# Designing a nanobody against nitrogen regulatory protein P-II

The target is P-II, a small signalling protein that helps regulate nitrogen metabolism. The site is a mostly helical patch of its surface, where nonpolar side chains lie among charged and polar ones.

Target sequence: MKLVTAVIKPFKLDEVREALSALGVQGLTVTEVKGFGRQKGQTEIYRGAEYMVSFLPKVKLEVAITDNLVDQVVEAITKTAQTGKIGDGKIFVLDVSQAVRIRTGETGDDAL

Starting nanobody (VHH): EVQLVESGGGLVQAGGSLRLSCVASGITISNHWLAWYRQPPGNERDWVATITPNWTNYADSVKGRFTVSRDNAKNTLYLQMNSLEPEDTATYYCWDIDVMIWGQGTLVTVSS

The predicted pose of the binder on its target:
């Protein structure tokens, strides 16, 4: 079991969610975050703040999946979140040592 | 104008078979990610199957009974449905993930 975590541009959220549904992915957690980075041409008015600290809105997606879906999920997120511009984000894949469905106590892949 | 048009729906007895077609116009669907969804009467739209250039995937409820395929020369997506059950009664939609376009749907009714 893997946890796939992706930080993406907010306007790509719906496209990513729809692509993941086409993989049979049922659970998706979304967190609104701010990313630290540098992006030209957007907040130049106050240059000192802009080039030292430039927090931009992002969304963080988290989805737990079986190992056999990891490559497909990574491909789906990449395909739908990509613009080719700075700030497209990153995907991290983490091992899940234990998963438990709170309602039933089901464990591992059965908790999905 | 870009369109997806489903056909091949109808009334069939349980245990029967149907083949649905989805013809694309205004775009070329080779190398696209394509999916079938269905909406049972009074219910939400459910994922059925996905085909990409590299893989296919199916919902557990249809695995082994349904086969998704494409004919790039005819710019057409297919869904072969075998061993139909009354629970398969729904409006079936095709969806092109790359361009985020749905077809209009074709009704499948499976009688007992």
């Amino acid at each position: 079991m893997k946890l796939v975590t992706a930080v993406i541009k907010p306007f790509k959220l719906d496209e990513v969610r729809e692509a993941l549904s086409a993989l049979g992915v049922q659970g998706l957690t979304v967190t609104e975050v701010k990313g630290f980075g540098r992006q030209k041409g957007q907040t130049e008015i106050y240059r000192g703040a802009e080039y030292m600290v430039s927090f931009l809105p992002k969304v963080k997606l988290e989805v737990a999946i079986t190992d056999n879906l990891v490559d497909q999920v990574v491909e789906a997120i990449t395909k739908t979140a990509q613009t080719g511009k700075i700030g497209d984000g990153k995907i991290f894949v983490l091992d899940v040592s234990q998963a438990v469905r709170i309602r039933t106590g089901e464990t591992g892949d059965d908790a999905l | 104008e870009v369109q997806l048009v489903e056909s091949g729906g109808g009334l069939v007895q349980a245990g029967g078979s149907l083949r649905l077609s989805c013809v694309a116009s205004g775009i070329t669907i080779s190398n696209h990610w394509l999916a079938w969804y269905r909406q049972p009467p009074g219910n939400e739209r459910d994922w059925v199957a996905t085909i990409t250039p590299n893989w296919t995937n199916y919902a557990d409820s249809v695995k082994g009974r349904f086969t998704v395929s494409r004919d790039n020369a005819k710019n057409t997506l297919y869904l072969q449905m075998n061993s139909l059950e009354p629970e398969d009664t729904a409006t079936y939609y095709c969806w092109d993930i790359d361009v985020m376009i749905w077809g209009q749907g074709t009704l499948v009714t499976v009688s007992s």

Residues are numbered sequentially along each chain, without an antibody numbering scheme. One target helix contributes E18, A19, S21, A22 and L23, followed by G24 in a loop. Another contributes Q72, E75, A76, K79 and T80.

Every structure and binding outcome here is a computed prediction, with no laboratory measurement behind it. Each round makes one or two substitutions in the current lead, the best design so far, and is compared with it.

## CDR2 beside target L23 and Q72

Round 1. What happens when W55F puts a smaller aromatic ring in the nanobody's CDR2?

Result: Predicted binding is improved, and the variant becomes the current lead. Phenylalanine rests against target L23 and Q72 just as tryptophan does, while binder N57 gains a hydrogen bond to Q72. The smaller ring may preserve the packing while letting its neighbors settle more comfortably.

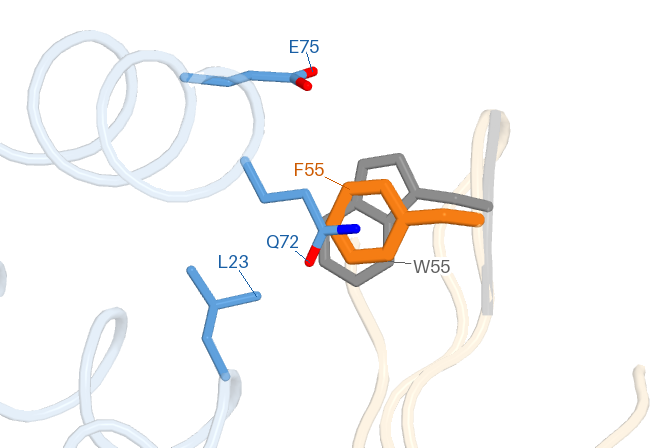
W55F beside target L23, Q72 and E75, with the old side chain gray, the new one orange and target residues blue. Each close-up shows one of several predicted models, with close polar atoms joined by dashes; the text follows the consensus of the predictions, so the two can differ.

Round 2. How does the design respond to N57V, two positions along?

Result: The substitution is expected to help, and it is carried forward. Binder position 57 trades its hydrogen bond to target Q72 for packing against L23, and framework Y37 loses a hydrogen bond to target S21. Covering a leucine with a nonpolar group is plausibly worth more than these polar contacts, for which water competes.

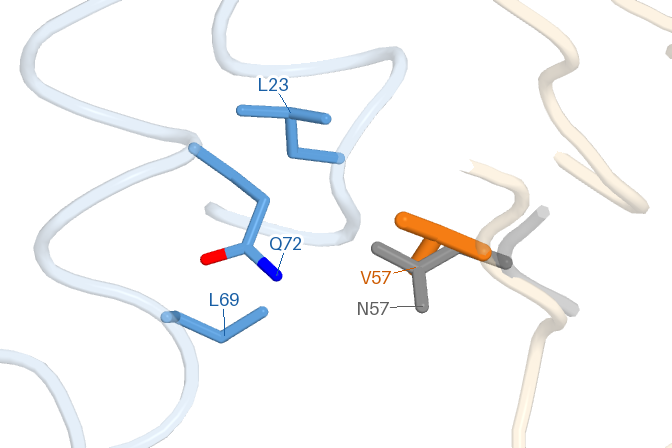
N57V with target L23, L69 and Q72.

Round 3. What does F55L, from an aromatic ring to a branched chain, do?

Result: Predicted binding is sharply reduced, so F55 stays. Phenylalanine lies against both target L23 and Q72, whereas leucine reaches only Q72. Both side chains are hydrophobic, which suggests that shape and reach matter here as well.

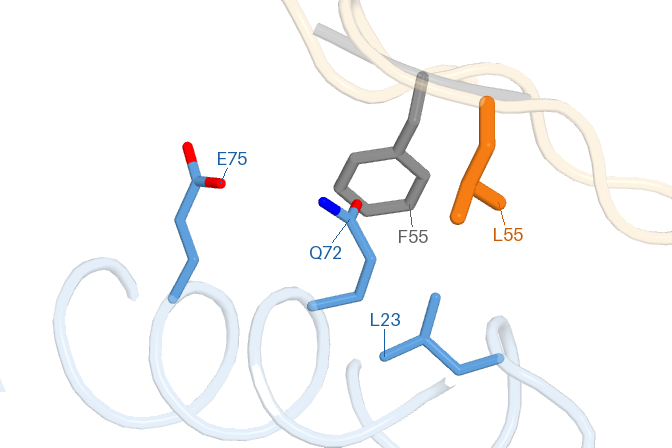
F55L with target L23, Q72 and E75.

## Contacts with target A22, E18 and K79

Round 4. How do T50S in CDR2 and M100T in CDR3 fare together?

Result: The pair is predicted to be severely damaging and is dropped. In the current lead, T50 hydrogen-bonds to the backbone of target A22, and M100 lies against target E15 and E18. The variant has no reliably modelled binding position. Serine keeps the hydroxyl but lacks a methyl group, and threonine is shorter than methionine, but their effects cannot be separated.

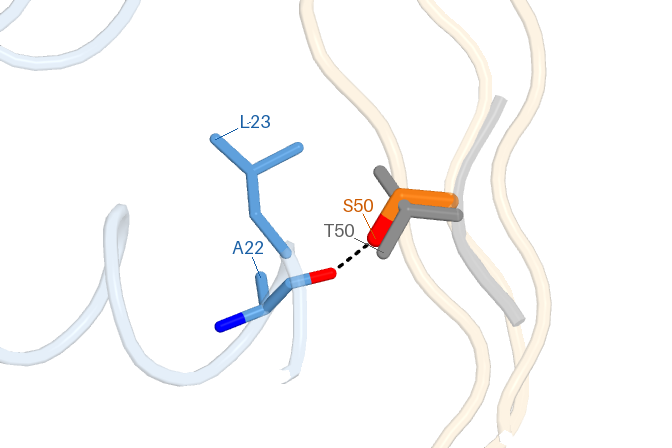
The T50S substitution with target A22 and L23.

Round 5. What follows from D98Y in CDR3?

Result: It is computed to be highly unfavorable, and D98 is retained. The aspartate forms a salt bridge with target K79, while the tyrosine variant cannot be placed on the target with confidence. Losing the negative charge opposite a lysine is a likely cause, though the added bulk could contribute.

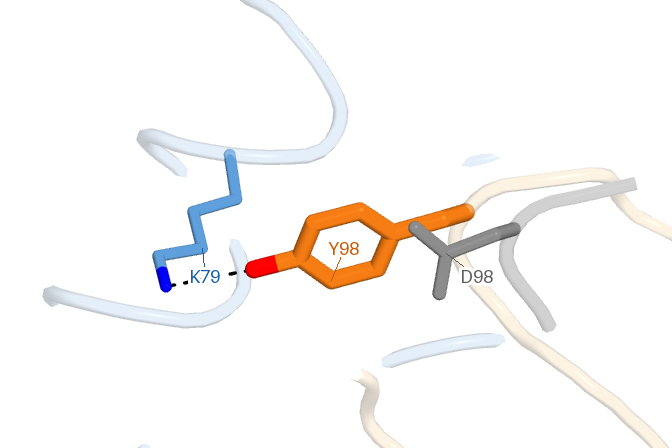
D98Y with target K79.

## CDR2 and CDR3 along the Q72 to K79 helix

Round 6. What if F55A trims the CDR2 ring to a methyl group?

Result: Predicted binding is reduced, and the current lead stands. Alanine loses target L23 and only grazes Q72. Binder W33 now packs against Q72 and binder T52 hydrogen-bonds to it, which may partly offset the missing ring. Alanine costs less than leucine does, so size alone cannot explain this position.

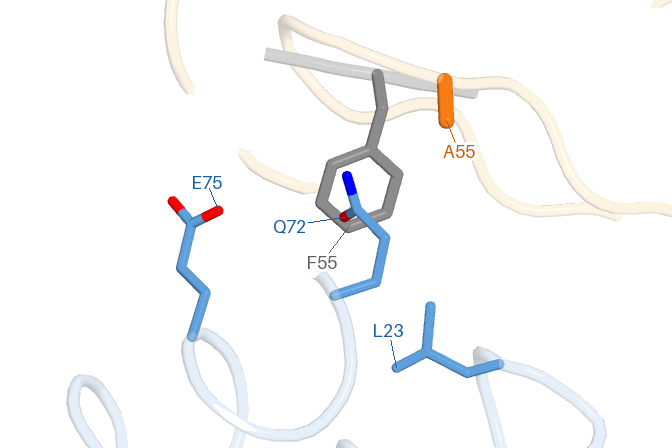
F55A with target L23, Q72 and E75.

Round 7. What is the effect of combining N54S in CDR2 with I97L in CDR3?

Result: The combination is predicted to be advantageous, and both substitutions enter the current lead. N54 hydrogen-bonds to target E75, which the shorter serine only brushes. I97 makes glancing contact with target A19 and A22, whereas leucine packs against A19 and K79, whose long hydrocarbon stem can suit a nonpolar partner. That packing is a plausible source of the gain, but this round cannot divide the credit.

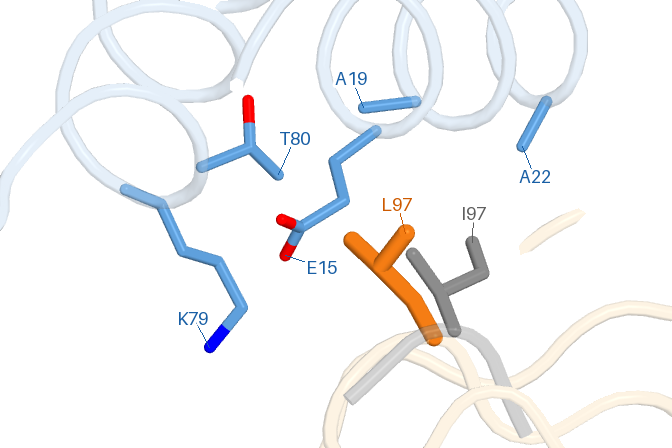
The I97L substitution with target E15, A19, A22, K79 and T80.

Round 8. Does S54T, which adds a methyl group, make a difference?

Result: The substitution is predicted to be tolerated, with essentially no change, so S54 remains. Threonine forms a hydrogen bond to target E75 where serine makes only light contact. The bond may merely replace similar ones that both groups make with water.

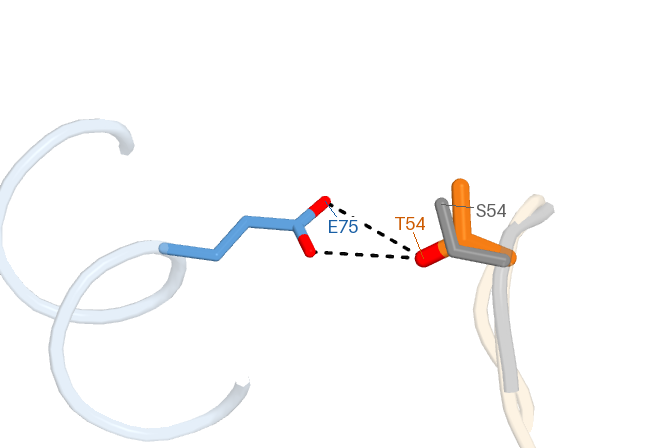
S54T with target E75.

Round 9. How does a small polar side chain behave in F55S?

Result: It is expected to hurt and is not kept. Serine hydrogen-bonds to target Q72 but gives up the ring's packing on Q72 and L23. Binder M100 also loses its packing against target E18. The new bond apparently does not make up for the lost surface contact.

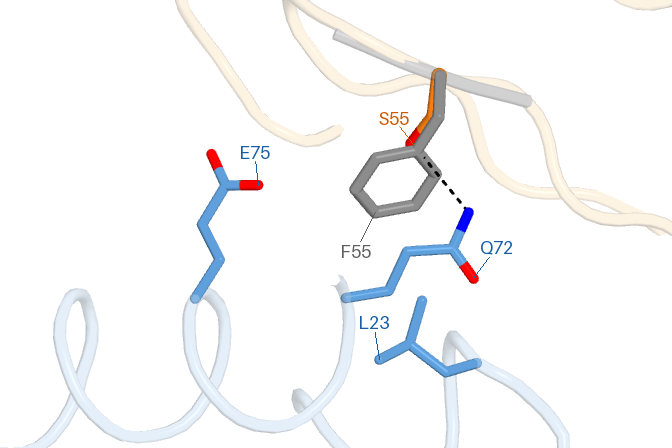
F55S with target L23, Q72 and E75.

Round 10. What happens when L97E and D98S move the negative charge one position along CDR3?

Result: Predicted binding is greatly reduced, and neither substitution is adopted. The current lead's L97 packs on target A19 and K79, and its D98 pairs with the K79 charge. No dependable arrangement emerges for the variant. A carboxylate may be unwelcome in the leucine's nonpolar spot, and serine cannot form a salt bridge, so either substitution or both could be responsible.

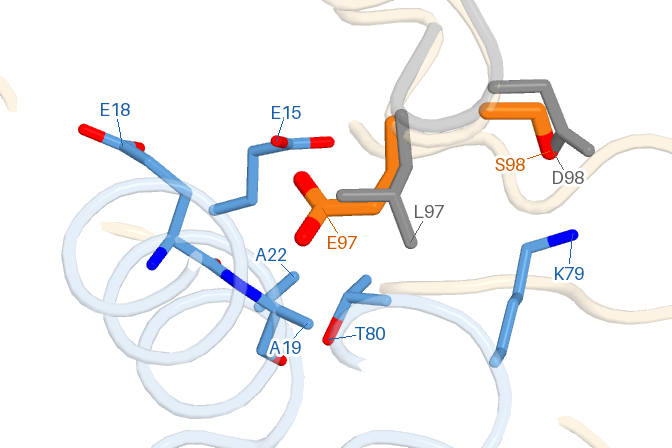
L97E and D98S, laid onto the current lead's pose, with target E15, E18, A19, A22, K79 and T80.

Round 11. What comes of adding hydroxyl groups through F55Y and L97T?

Result: Together they are computed to be strongly unfavorable, leaving the current lead in place. F55 covers target L23 and Q72, and L97 covers A19 and K79, but the variant's placement is too uncertain to assign contacts. Making two packing residues more polar may be the problem. Tyrosine is not tested alone, so its own effect is unknown.

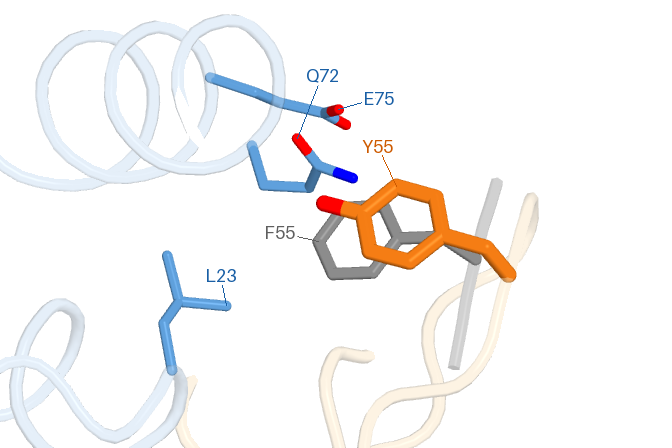
The F55Y substitution, laid onto the current lead's pose, with target L23, Q72 and E75.

## CDR1 and CDR2 across the two helices

Round 12. How does W33D in CDR1 affect the design?

Result: This substitution is expected to hurt badly, so W33 is kept. The tryptophan spreads across target E75, A76 and K79, and with aspartate there is no credible model of the complex. Although an acid might seem a partner for K79, it removes a broad packing surface and could be repelled by E75.

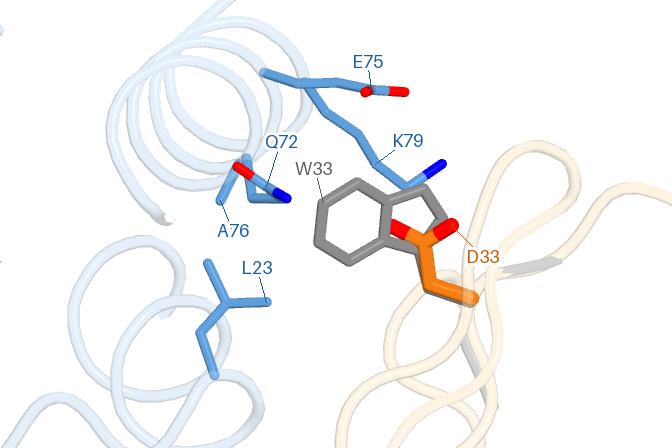
W33D, laid onto the current lead's pose, with target L23, Q72, E75, A76 and K79.

Round 13. What does T50V, which swaps a hydroxyl for a methyl group, do?

Result: Predicted binding is heavily reduced, and T50 stays. Valine is close to threonine in shape but cannot donate its hydrogen bond to the backbone of target A22, and the variant finds no convincing fit. This suggests that the bond matters. A hydroxyl here is no guarantee, however, since the serine-containing pair of round 4 also fares poorly.

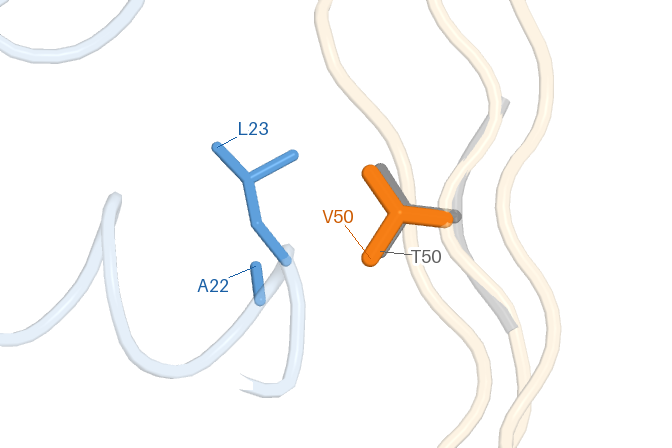
T50V, laid onto the current lead's pose, with target A22 and L23.

Round 14. What is the outcome of W33A together with S54I?

Result: The pair is predicted to be very damaging and is set aside. The nanobody adopts a different pose. Position 33 leaves target E75, A76 and K79 for faint contact with A22, and position 54 moves from the edge of E75 to pack on E18 and A22. Losing the tryptophan would fit round 12, but the isoleucine may share the blame.

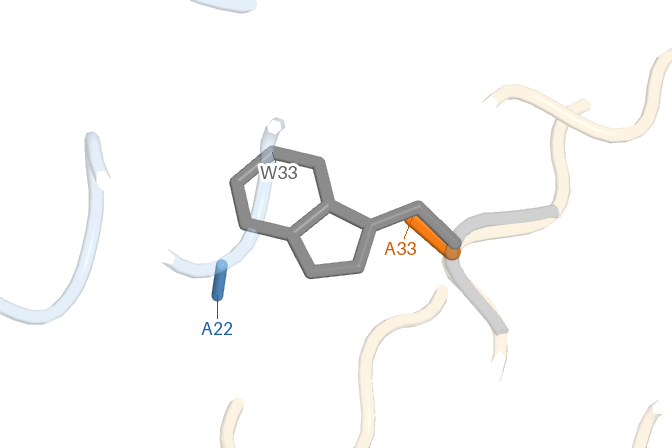
W33A with target A22, showing the earlier binder laid onto the variant's pose.

## CDR3 beside target E18 and A19

Round 15. How does the design take to M100N, from a nonpolar side chain to a polar one?

Result: The substitution is computed to be favorable, and this variant becomes the current lead. Methionine packs against target E18, while asparagine hardly reaches it. The contacts do not explain the gain, though a small polar group may be more at home near an acidic, water-exposed surface.

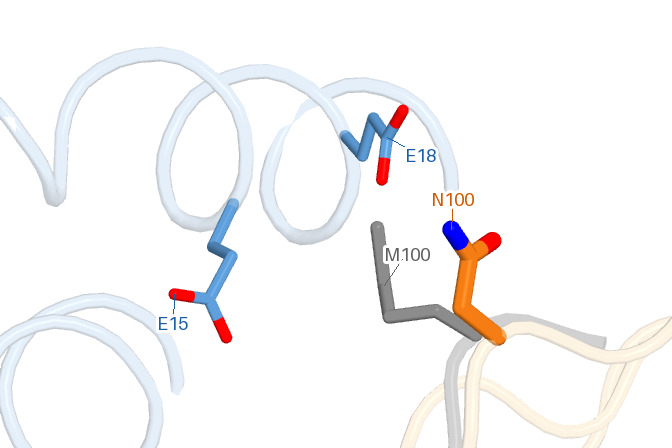
M100N with target E15 and E18.

Round 16. What happens when L97I restores the starting residue?

Result: Predicted binding is reduced, so L97 is retained. Leucine's packing on target A19 and K79 gives way to a slight touch on A22, and binder Y37 regains its hydrogen bond to target S21 without making up the difference. This isolates position 97 and supports a role for leucine in round 7. The two residues are isomers, so the position of the branch probably decides the fit.

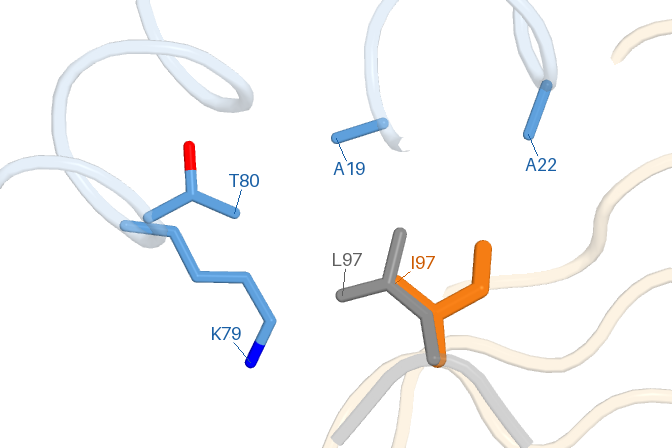
L97I with target A19, A22, K79 and T80.

## CDR2 beside target Q72 and E75

Round 17. How does F55L behave now that S54, L97 and N100 are present?

Result: It is again predicted to be highly damaging, and F55 stays. Leucine keeps contact with target Q72 but loses L23. Binder W33 picks up packing on both, and binder S54 switches its hydrogen bond from target E75, a bond present in the current lead, to Q72. These adjustments evidently do not replace the ring. The contacts do not show why leucine costs more than alanine or serine.

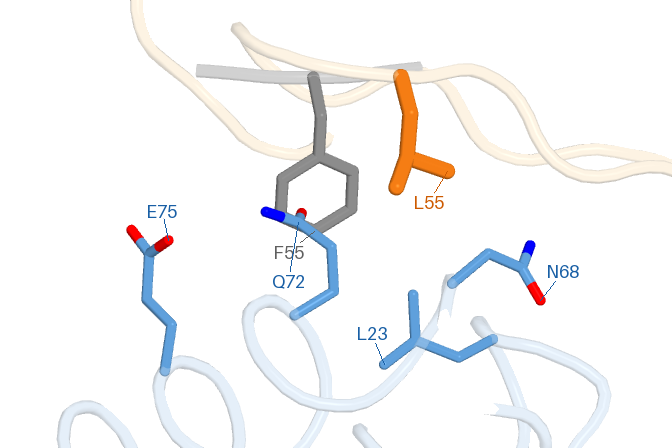
F55L with target L23, N68, Q72 and E75.

## What the target wants from a binder

The best design overall comes from round 15 and carries N54S, W55F, N57V, I97L and M100N. Its predicted binding is greatly improved over the start, and its interface is modelled with confidence.

Final sequence: EVQLVESGGGLVQAGGSLRLSCVASGITISNHWLAWYRQPPGNERDWVATITPSFTVYADSVKGRFTVSRDNAKNTLYLQMNSLEPEDTATYYCWDLDVNIWGQGTLVTVSS

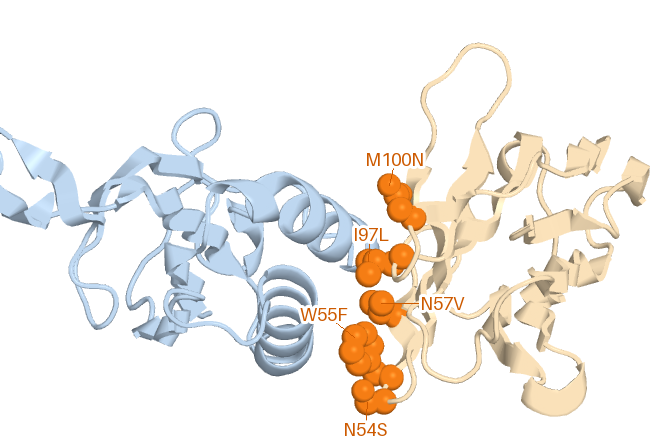
The whole final complex, with the target pale blue, the binder pale orange and side chains that differ from the start as orange spheres.

The predictions favor nonpolar coverage of both helices. Binder W33 supplies a broad aromatic face for target E75, A76 and K79. Position 55 does best with phenylalanine against L23 and Q72, and position 57 prefers valine to asparagine beside L23. Position 97 prefers leucine against A19 and K79. Binder W47 packs on A22, L23 and G24 and hydrogen-bonds to the A22 backbone, while W95 rests on E18, although neither tryptophan is tested by substitution.

The predictions also favor keeping two polar contacts: binder T50 to the backbone of target A22, and the salt bridge from binder D98 to target K79. Position 54 accepts either serine or threonine near E75, and position 100 prefers asparagine to methionine near E18.

By the same predictions, a design should avoid replacing the ring at 33 or 55 with a smaller nonaromatic side chain, removing the hydroxyl at 50, or giving up the acid at 98. Extra hydrogen bonds are not expected to repay lost packing at 55 or 97.